# Substitutions in a nanobody against a bacterial DUF5659 domain

The target, from a bacterial DUF5659 domain-containing protein: MGSSNAPPSCDGNYRTSDIYFAAFLKTAGVTFIGTEVDEEDQRRTVFLFENTETMRDLRNKYFNRTAKVAALSYADEVKALKSMTFGGGRRQGGG

The starting nanobody: QVQLVESGGGSAQPGGSLRLSCAVSGSGSIIQNVGWFRQAPGKQRELVARIFSNVDYINYADSVKGRFTISRDNGWNTVYLQSNSLKPEDSAVYYCNVRVRNIITGESADYWGQGTQVTVSS

Structure prediction before any mutation:
């Protein structure tokens, strides 16, 4: 099991604070794992996704500006993720 | 809520073709992607092809590129896997998988068919 035997919840996840890219991934159905508070900026939410070949291909399409997405579905996911950022750390930790 | 009906499996000669169909029905859910997976005896289930509805993306396993084509009708009622140039190593149970987003809760869920056998004679 070499050095790659890190816990699944920490190892191999994709992290992004780009809420619009995160919404794109959610719209496509890439598995959303949850959120963390940014270590460098505690006001910033970090979104976690499975780090699969599919996610990386979609990332390439998104940042190369060649991705196409269903407009209302994307807007819904943007709104959902934005609702997770207000008081995110406290609300996620304490409910 | 979501129902899957697979069809089109059967026997083929090497070099032959089969067309698999996955009929998808249900309400209150938005299809995010539909995939075909396969599992041979003693092996792990593997992705064959996946087509995405809300983004313009199709993924194929390397072992089937150029031979298999995934497609769908206009309404996403049926997703097809056209399997050409079949080889004995393509013999497996083929499963349809649909990933949906629930309109009300926003949560994603996977649904699996019961599978359809594809047998390519050696």
């Amino acid at each position: 099991m070499g050095s790659s035997n890190a816990p699944p919840s920490c190892d191999g996840n994709y992290r992004t604070s780009d809420i619009y890219f995160a919404a794109f991934l959610k719209t496509a159905g890439v598995t959303f794992i949850g959120t963390e508070v940014d270590e460098e900026d505690q006001r910033r939410t970090v979104f976690l996704f499975e780090n699969t070949e599919t996610m990386r291909d979609l990332r390439n399409k998104y940042f190369n500006r060649t991705a196409k997405v269903a407009a209302l579905s994307y807007a819904d996911e943007v709104k959902a993720l934005k609702s997770m950022t207000f008081g995110g750390g406290r609300r996620q930790g304490g409910g | 809520q979501v129902q899957l009906v697979e069809s089109g499996g059967g026997s083929a000669q090497p070099g032959g073709s089969l067309r698999l169909s996955c009929a998808v029905s249900g309400s209150g859910s938005i299809i995010q992607n539909v995939g075909w997976f396969r599992q041979a005896p003693g092996k792990q289930r593997e992705l064959v092809a996946r087509i995405f509805s809300n983004v313009d993306y199709i993924n194929y396993a390397d072992s089937v590129k150029g031979r298999f084509t995934i497609s769908r009708d206009n309404g996403w009622n049926t997703v097809y896997l056209q399997s050409n140039s079949l080889k004995p190593e393509d013999s497996a149970v083929y499963y349809c998988n649909v990933r949906v987003r629930n309109i009300i809760t926003g949560e994603s869920a996977d649904y699996w068919g019961q599978g359809t056998q594809v047998t390519v004679s050696s």

The site comprised three stretches of the target: F24–T31, running from helix into loop; a helical face bearing E53, T54, D57, L58 and K61; and the T66–A70 loop with helical S73, D76 and E77 beyond it. Residues are numbered sequentially along each chain, without an antibody scheme.

All structures and effects on binding were computed, so they are plausible estimates rather than measurements. Each step altered the template, meaning the best design up to that point, and was compared with it.

## Step 1: Y57K

Binder Y57, in CDR2, lay against target T54, D57, L58 and K61 and hydrogen-bonded to D57. With lysine, predicted binding was much weaker, and no reliable pose emerged. A flexible cation might pair with D57, but probably could not replace the ring's broad surface.

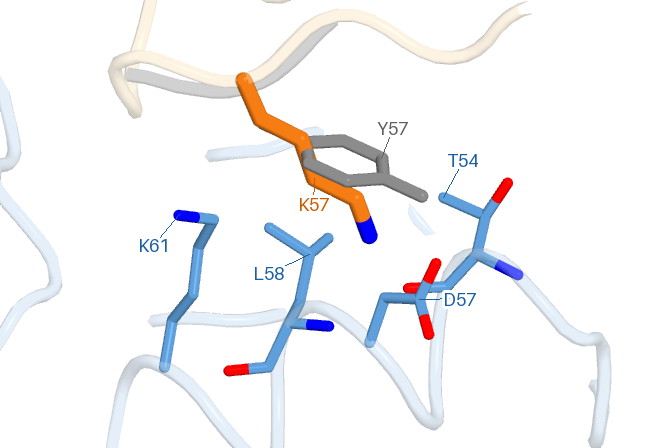
Y57K overlaid on the template's pose near target T54, D57, L58 and K61, with the old side chain gray, the new one orange and target residues blue. These views use one predicted model apiece and draw its polar contacts as dashes; the text follows the consensus of the predictions, so the two can differ.

## Step 2: Y57R

Arginine replaced the same tyrosine on that helical face. The predicted effect was strongly negative, and the binder's placement was again uncertain. Even a flat cationic group seemed a poor substitute, perhaps because it brought positive charge near target K61.

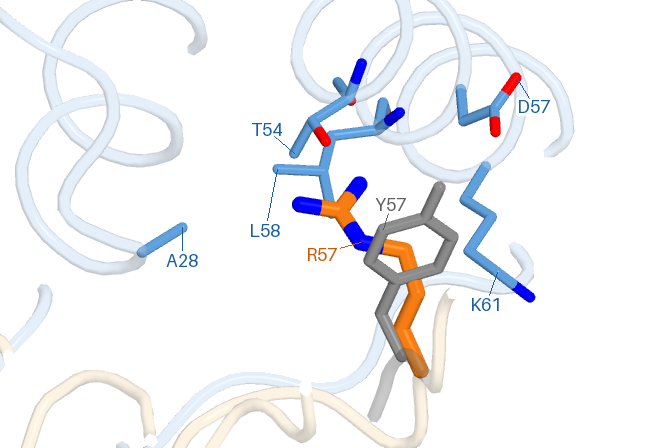
Y57R overlaid on the template's pose near target A28, T54, D57, L58 and K61.

## Step 3: F52I

Binder F52, in CDR2, rested on target A28 and T54. The isoleucine variant was inferior by the score and could not be docked with confidence. A shorter, branched side chain may have bridged the two helices less well than a ring.

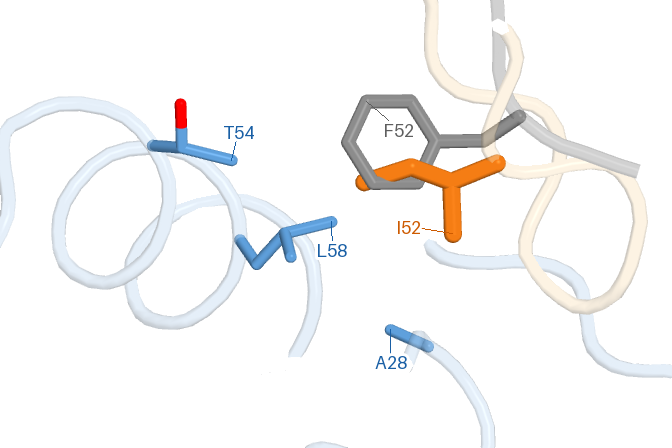
F52I with target A28, T54 and L58.

## Step 4: Q32W+V55Y

Binder Q32, in CDR1, hydrogen-bonded to the target's K26 backbone and touched G29, while V55, in CDR2, nestled against F24, A28 and V69. The variant was expected to be a far weaker binder. Its pose was unresolved, and either larger residue could have crowded the site.

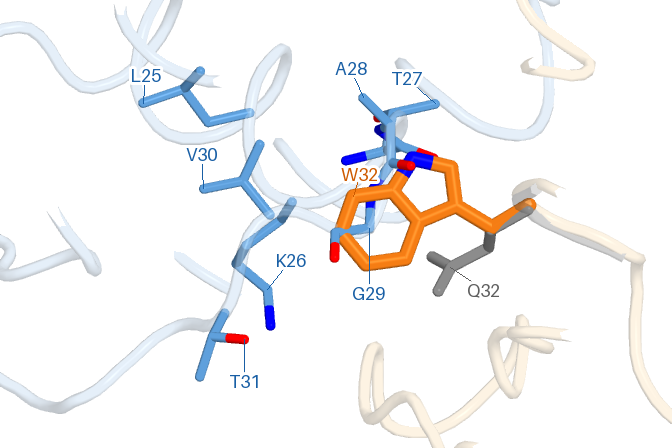
Q32W overlaid on the template's pose beside target L25 through T31.

## Step 5: V55W+N59S

Binder V55 occupied that nonpolar patch, and N59, also in CDR2, only grazed target T54. These substitutions were predicted to destabilize the complex severely, leaving no dependable pose. Together with step 4, this suggested limited room at position 55, although neither step isolated it.

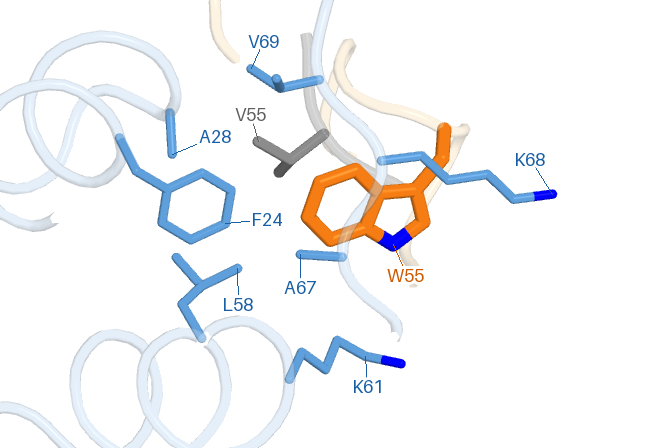
V55W overlaid on the template's pose among target F24, A28, L58, K61, A67, K68 and V69.

## Step 6: I30L

Binder I30, in CDR1, had no persistent target contact. Predicted binding was stronger with leucine, and the variant became the template. L30 made no lasting contact either, but a backbone hydrogen bond appeared between binder G106 and target K26. The effect may have been indirect, through loop arrangement.

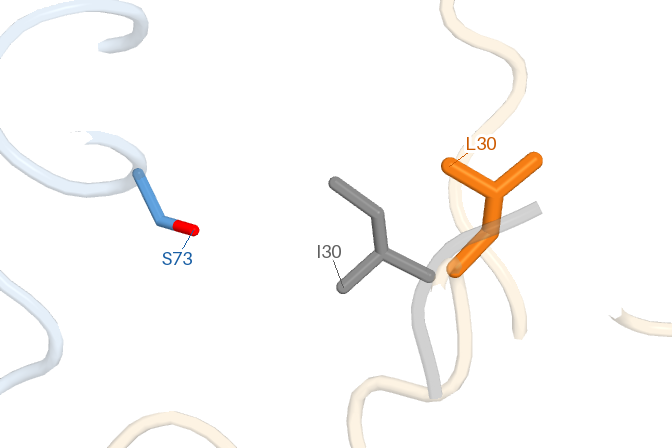
I30L with target S73.

## Step 7: I58T+N59Y

In the binder's CDR2, I58 made no regular target contact, and N59 brushed T54 and D57. The pair was superior by the score and was carried forward. T58 stayed off the target, whereas Y59 lay against E53 and hydrogen-bonded to it. Binder D56 also gained packing against K68 and another hydrogen bond to its backbone. Tyrosine's longer reach was a plausible cause, but T58 may have contributed.

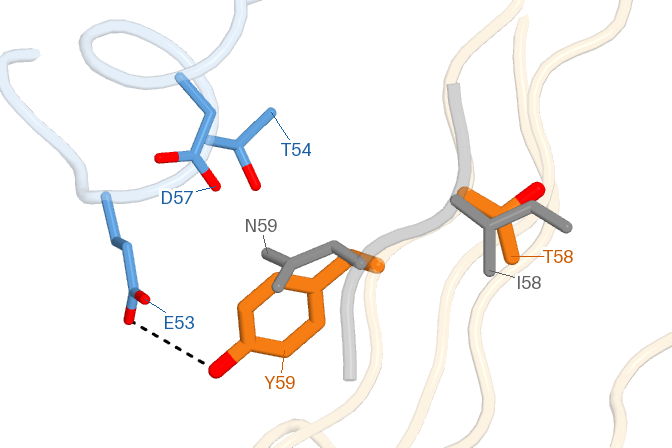
I58T+N59Y with target E53, T54 and D57.

## Step 8: F52N+Y57L+Y59D+R99Y

Binder F52 touched target A28 and T54, Y57 met D57, L58 and K61, and Y59 bonded to E53. R99, in CDR3, leaned on G29 and hydrogen-bonded to its backbone and to T31. The predicted effect was sharply negative, with no trustworthy pose. Three rings were lost and an acid was introduced near E53, so no single cause could be assigned.

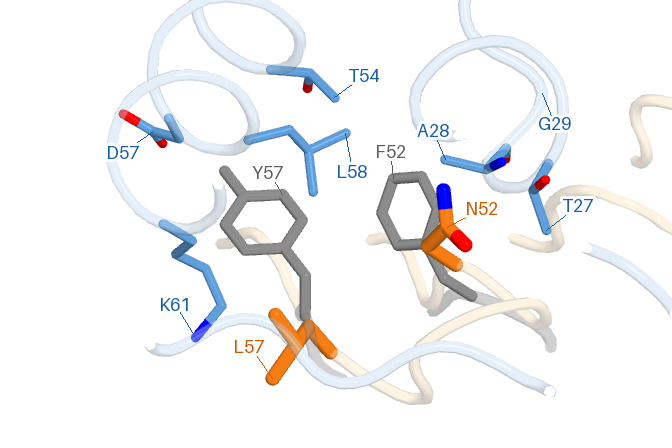
Y57L and F52N overlaid on the template's pose near target T27, A28, G29, T54, D57, L58 and K61.

## Step 9: R99I+R101L

In CDR3, binder R99 bonded to target G29 and T31, and R101 formed a salt bridge with E77. Predicted binding became much weaker. I99 merely skimmed G29, as L101 did E77. Contacts also shifted in CDR2: F52 traded T54 for L58, Y59 reached T54, V55 left V69, and D56 lost a hydrogen bond to the K68 backbone. The likely problem was that hydrocarbon side chains could neither donate hydrogen bonds nor complement E77's charge.

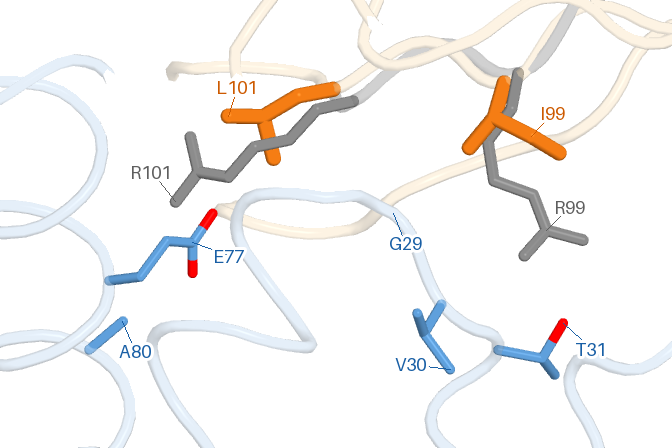
R99I+R101L with target G29, V30, T31, E77 and A80.

## Step 10: Y57N

Binder Y57 covered target D57, L58 and K61 and bonded to D57. Asparagine was predicted to destabilize the complex. N57 nevertheless hydrogen-bonded to both D57 and K61 and touched L58 and K61. Binder F52 gained contact with L58, while D56 lost a hydrogen bond to the K68 backbone. Considered with lysine and arginine, this suggested that polar bonding could not make up for the ring.

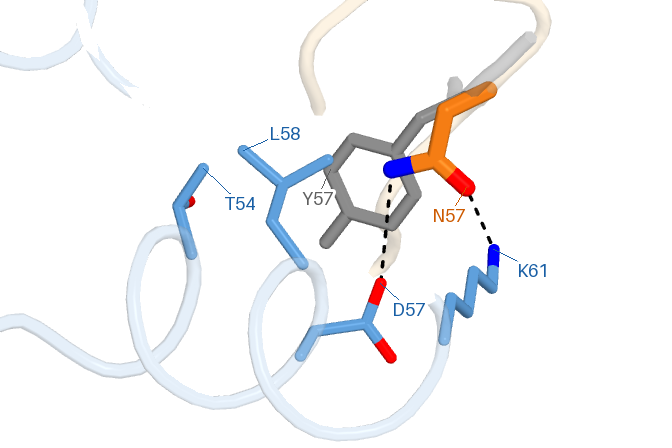
Y57N with target T54, D57, L58 and K61.

## Step 11: Q32Y+Y59H+R99N+R101N

These binder positions supplied polar links: Q32 to the target's K26 backbone, Y59 to E53, R99 to G29 and T31, and R101 to E77. The variant was far inferior by the score, and its binding mode was uncertain. Asparagines probably lacked the arginines' reach and charge, though the other substitutions could also have mattered.

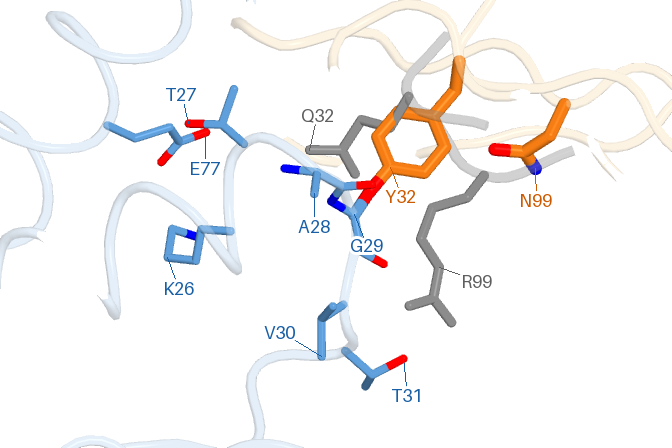
Q32Y and R99N with target K26 through T31 and E77.

## Step 12: N54L

Binder N54, in CDR2, sat against target T27 and A70 and shared a backbone-to-backbone hydrogen bond with A70. The leucine variant was expected to be a stronger binder and became the template. L54 kept all these contacts, although binder Y59 lost its hydrogen bond to E53. Leucine presumably suited the methyl groups of T27 and A70 better than a polar amide did.

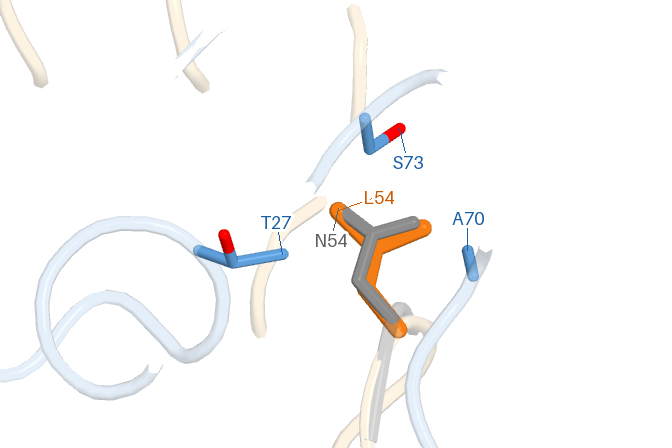
N54L with target T27, A70 and S73.

## Step 13: N102G+D110T

Neither of these binder CDR3 residues consistently touched the target. Predicted binding was essentially unchanged, and the template was retained. The replacements also stayed clear of the target. Binder D62 no longer lay near the like-charged E53, but the R99–T31 and G106–K26 hydrogen bonds to the target disappeared, so gains and losses may have cancelled.

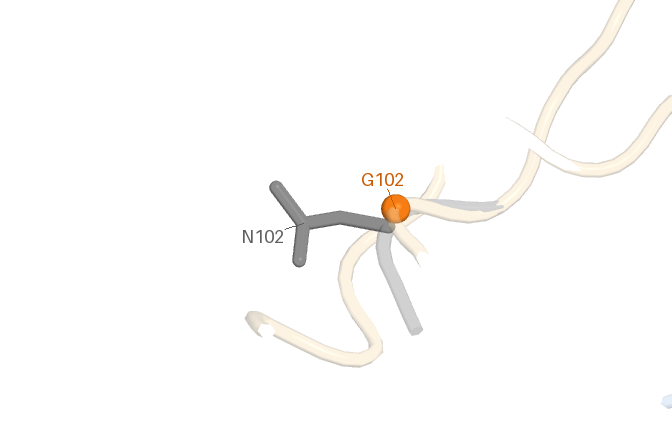
N102G, with no target residue close enough to draw.

## Step 14: N33Y+F52A+Y57H+R99A

Binder N33, in CDR1, hydrogen-bonded to the target's A28 backbone. F52 contacted A28 and T54, Y57 met T54, D57 and L58, and R99 held G29 and T31. The substitutions were predicted to destabilize the complex greatly, and no convincing pose was found. The alanines removed much contact surface, but the individual effects could not be separated.

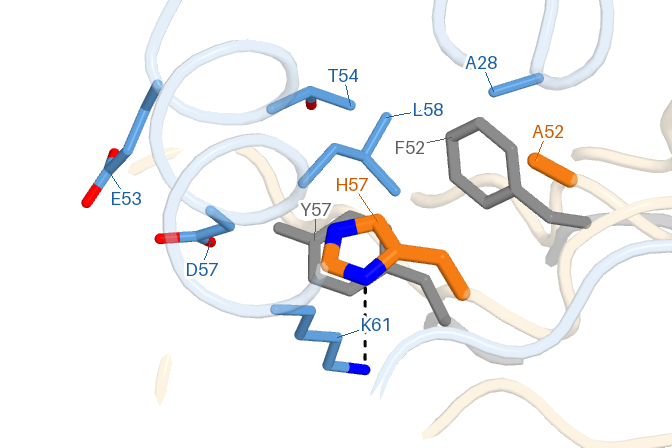
Y57H and F52A with target A28, E53, T54, D57, L58 and K61.

## Step 15: L30I+F52Y+S53A+N102G

Binder L30 lightly touched target S73, F52 rested on A28 and T54, and S53 and N102 had no stable contacts. The predicted effect was positive, and all four substitutions entered the template, restoring the original I30. Of these, only Y52 steadily touched the target, at A28. Binder Y57 regained K61, and Y59 recovered its bond to E53 and reached T54. As in step 13, D62 left the vicinity of E53 and the G106–K26 bond was lost. Better seating of CDR2 may have explained the gain, but no single substitution could be credited.

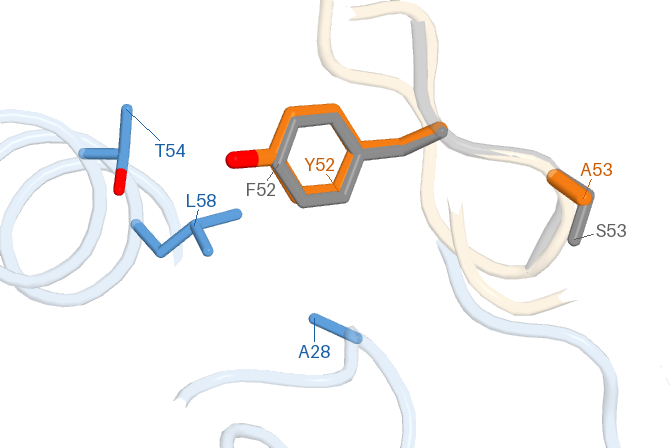
F52Y and S53A with target A28, T54 and L58.

## Step 16: L54Y+R101Y

Binder L54 lay against target T27 and A70, and R101 was salt-bridged to E77. The variant was expected to be a weaker binder and was not kept. Y54 preserved the packing and backbone bond with A70 but lost T27, while Y101 made only glancing contact with E77. The missing charge pair, a poorer fit at position 54, or both could have been responsible.

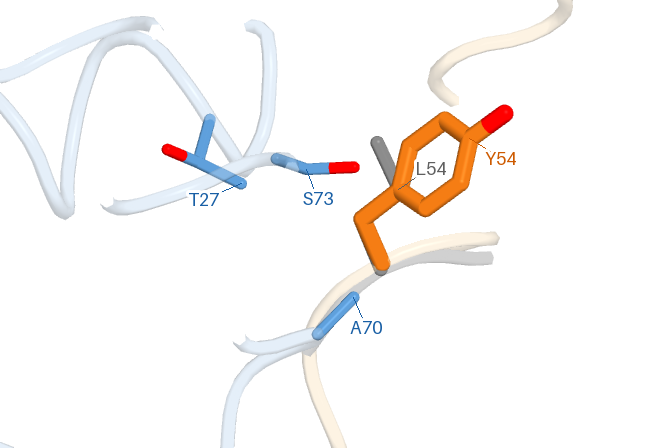
L54Y with target T27, A70 and S73.

## The final design

The best design came from step 15 and carried F52Y+S53A+N54L+I58T+N59Y+N102G. Its modelled interface was confident, and predicted binding was much stronger than at the start.

Its sequence: QVQLVESGGGSAQPGGSLRLSCAVSGSGSIIQNVGWFRQAPGKQRELVARIYALVDYTYYADSVKGRFTISRDNGWNTVYLQSNSLKPEDSAVYYCNVRVRGIITGESADYWGQGTQVTVSS

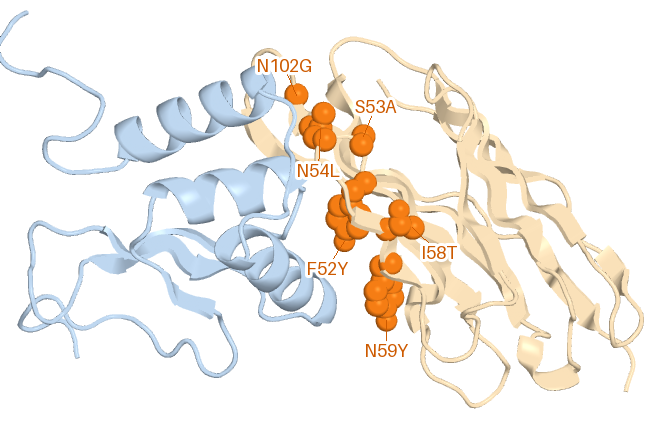
The final complex, with the target pale blue, the binder pale orange and side chains differing from the start as orange spheres.

## What the target wanted from a binder

The predictions favored an interface centered on CDR2. Binder position 57 did best with tyrosine across target T54, D57, L58 and K61, and position 52 with an aromatic ring against A28. Leucine suited position 54 beside T27 and A70, and compact V55 fitted against F24, A28 and V69. Y59, introduced together with T58, reached E53. In the final model, D56 bonded to the target's K68 backbone and formed a salt bridge with K61.

Around this core, the favored designs kept polar side chains: binder Q32 and N33 for the target's K26 and A28 backbone, R99 for G29 and T31, and R101 for E77.

The clearest substitutions to avoid were lysine, arginine or asparagine at position 57 and isoleucine at 52. The predictions also disfavored bulky rings at 32, 33, 54 and 55 and removal of the two CDR3 arginines, although that evidence came only from combined substitutions.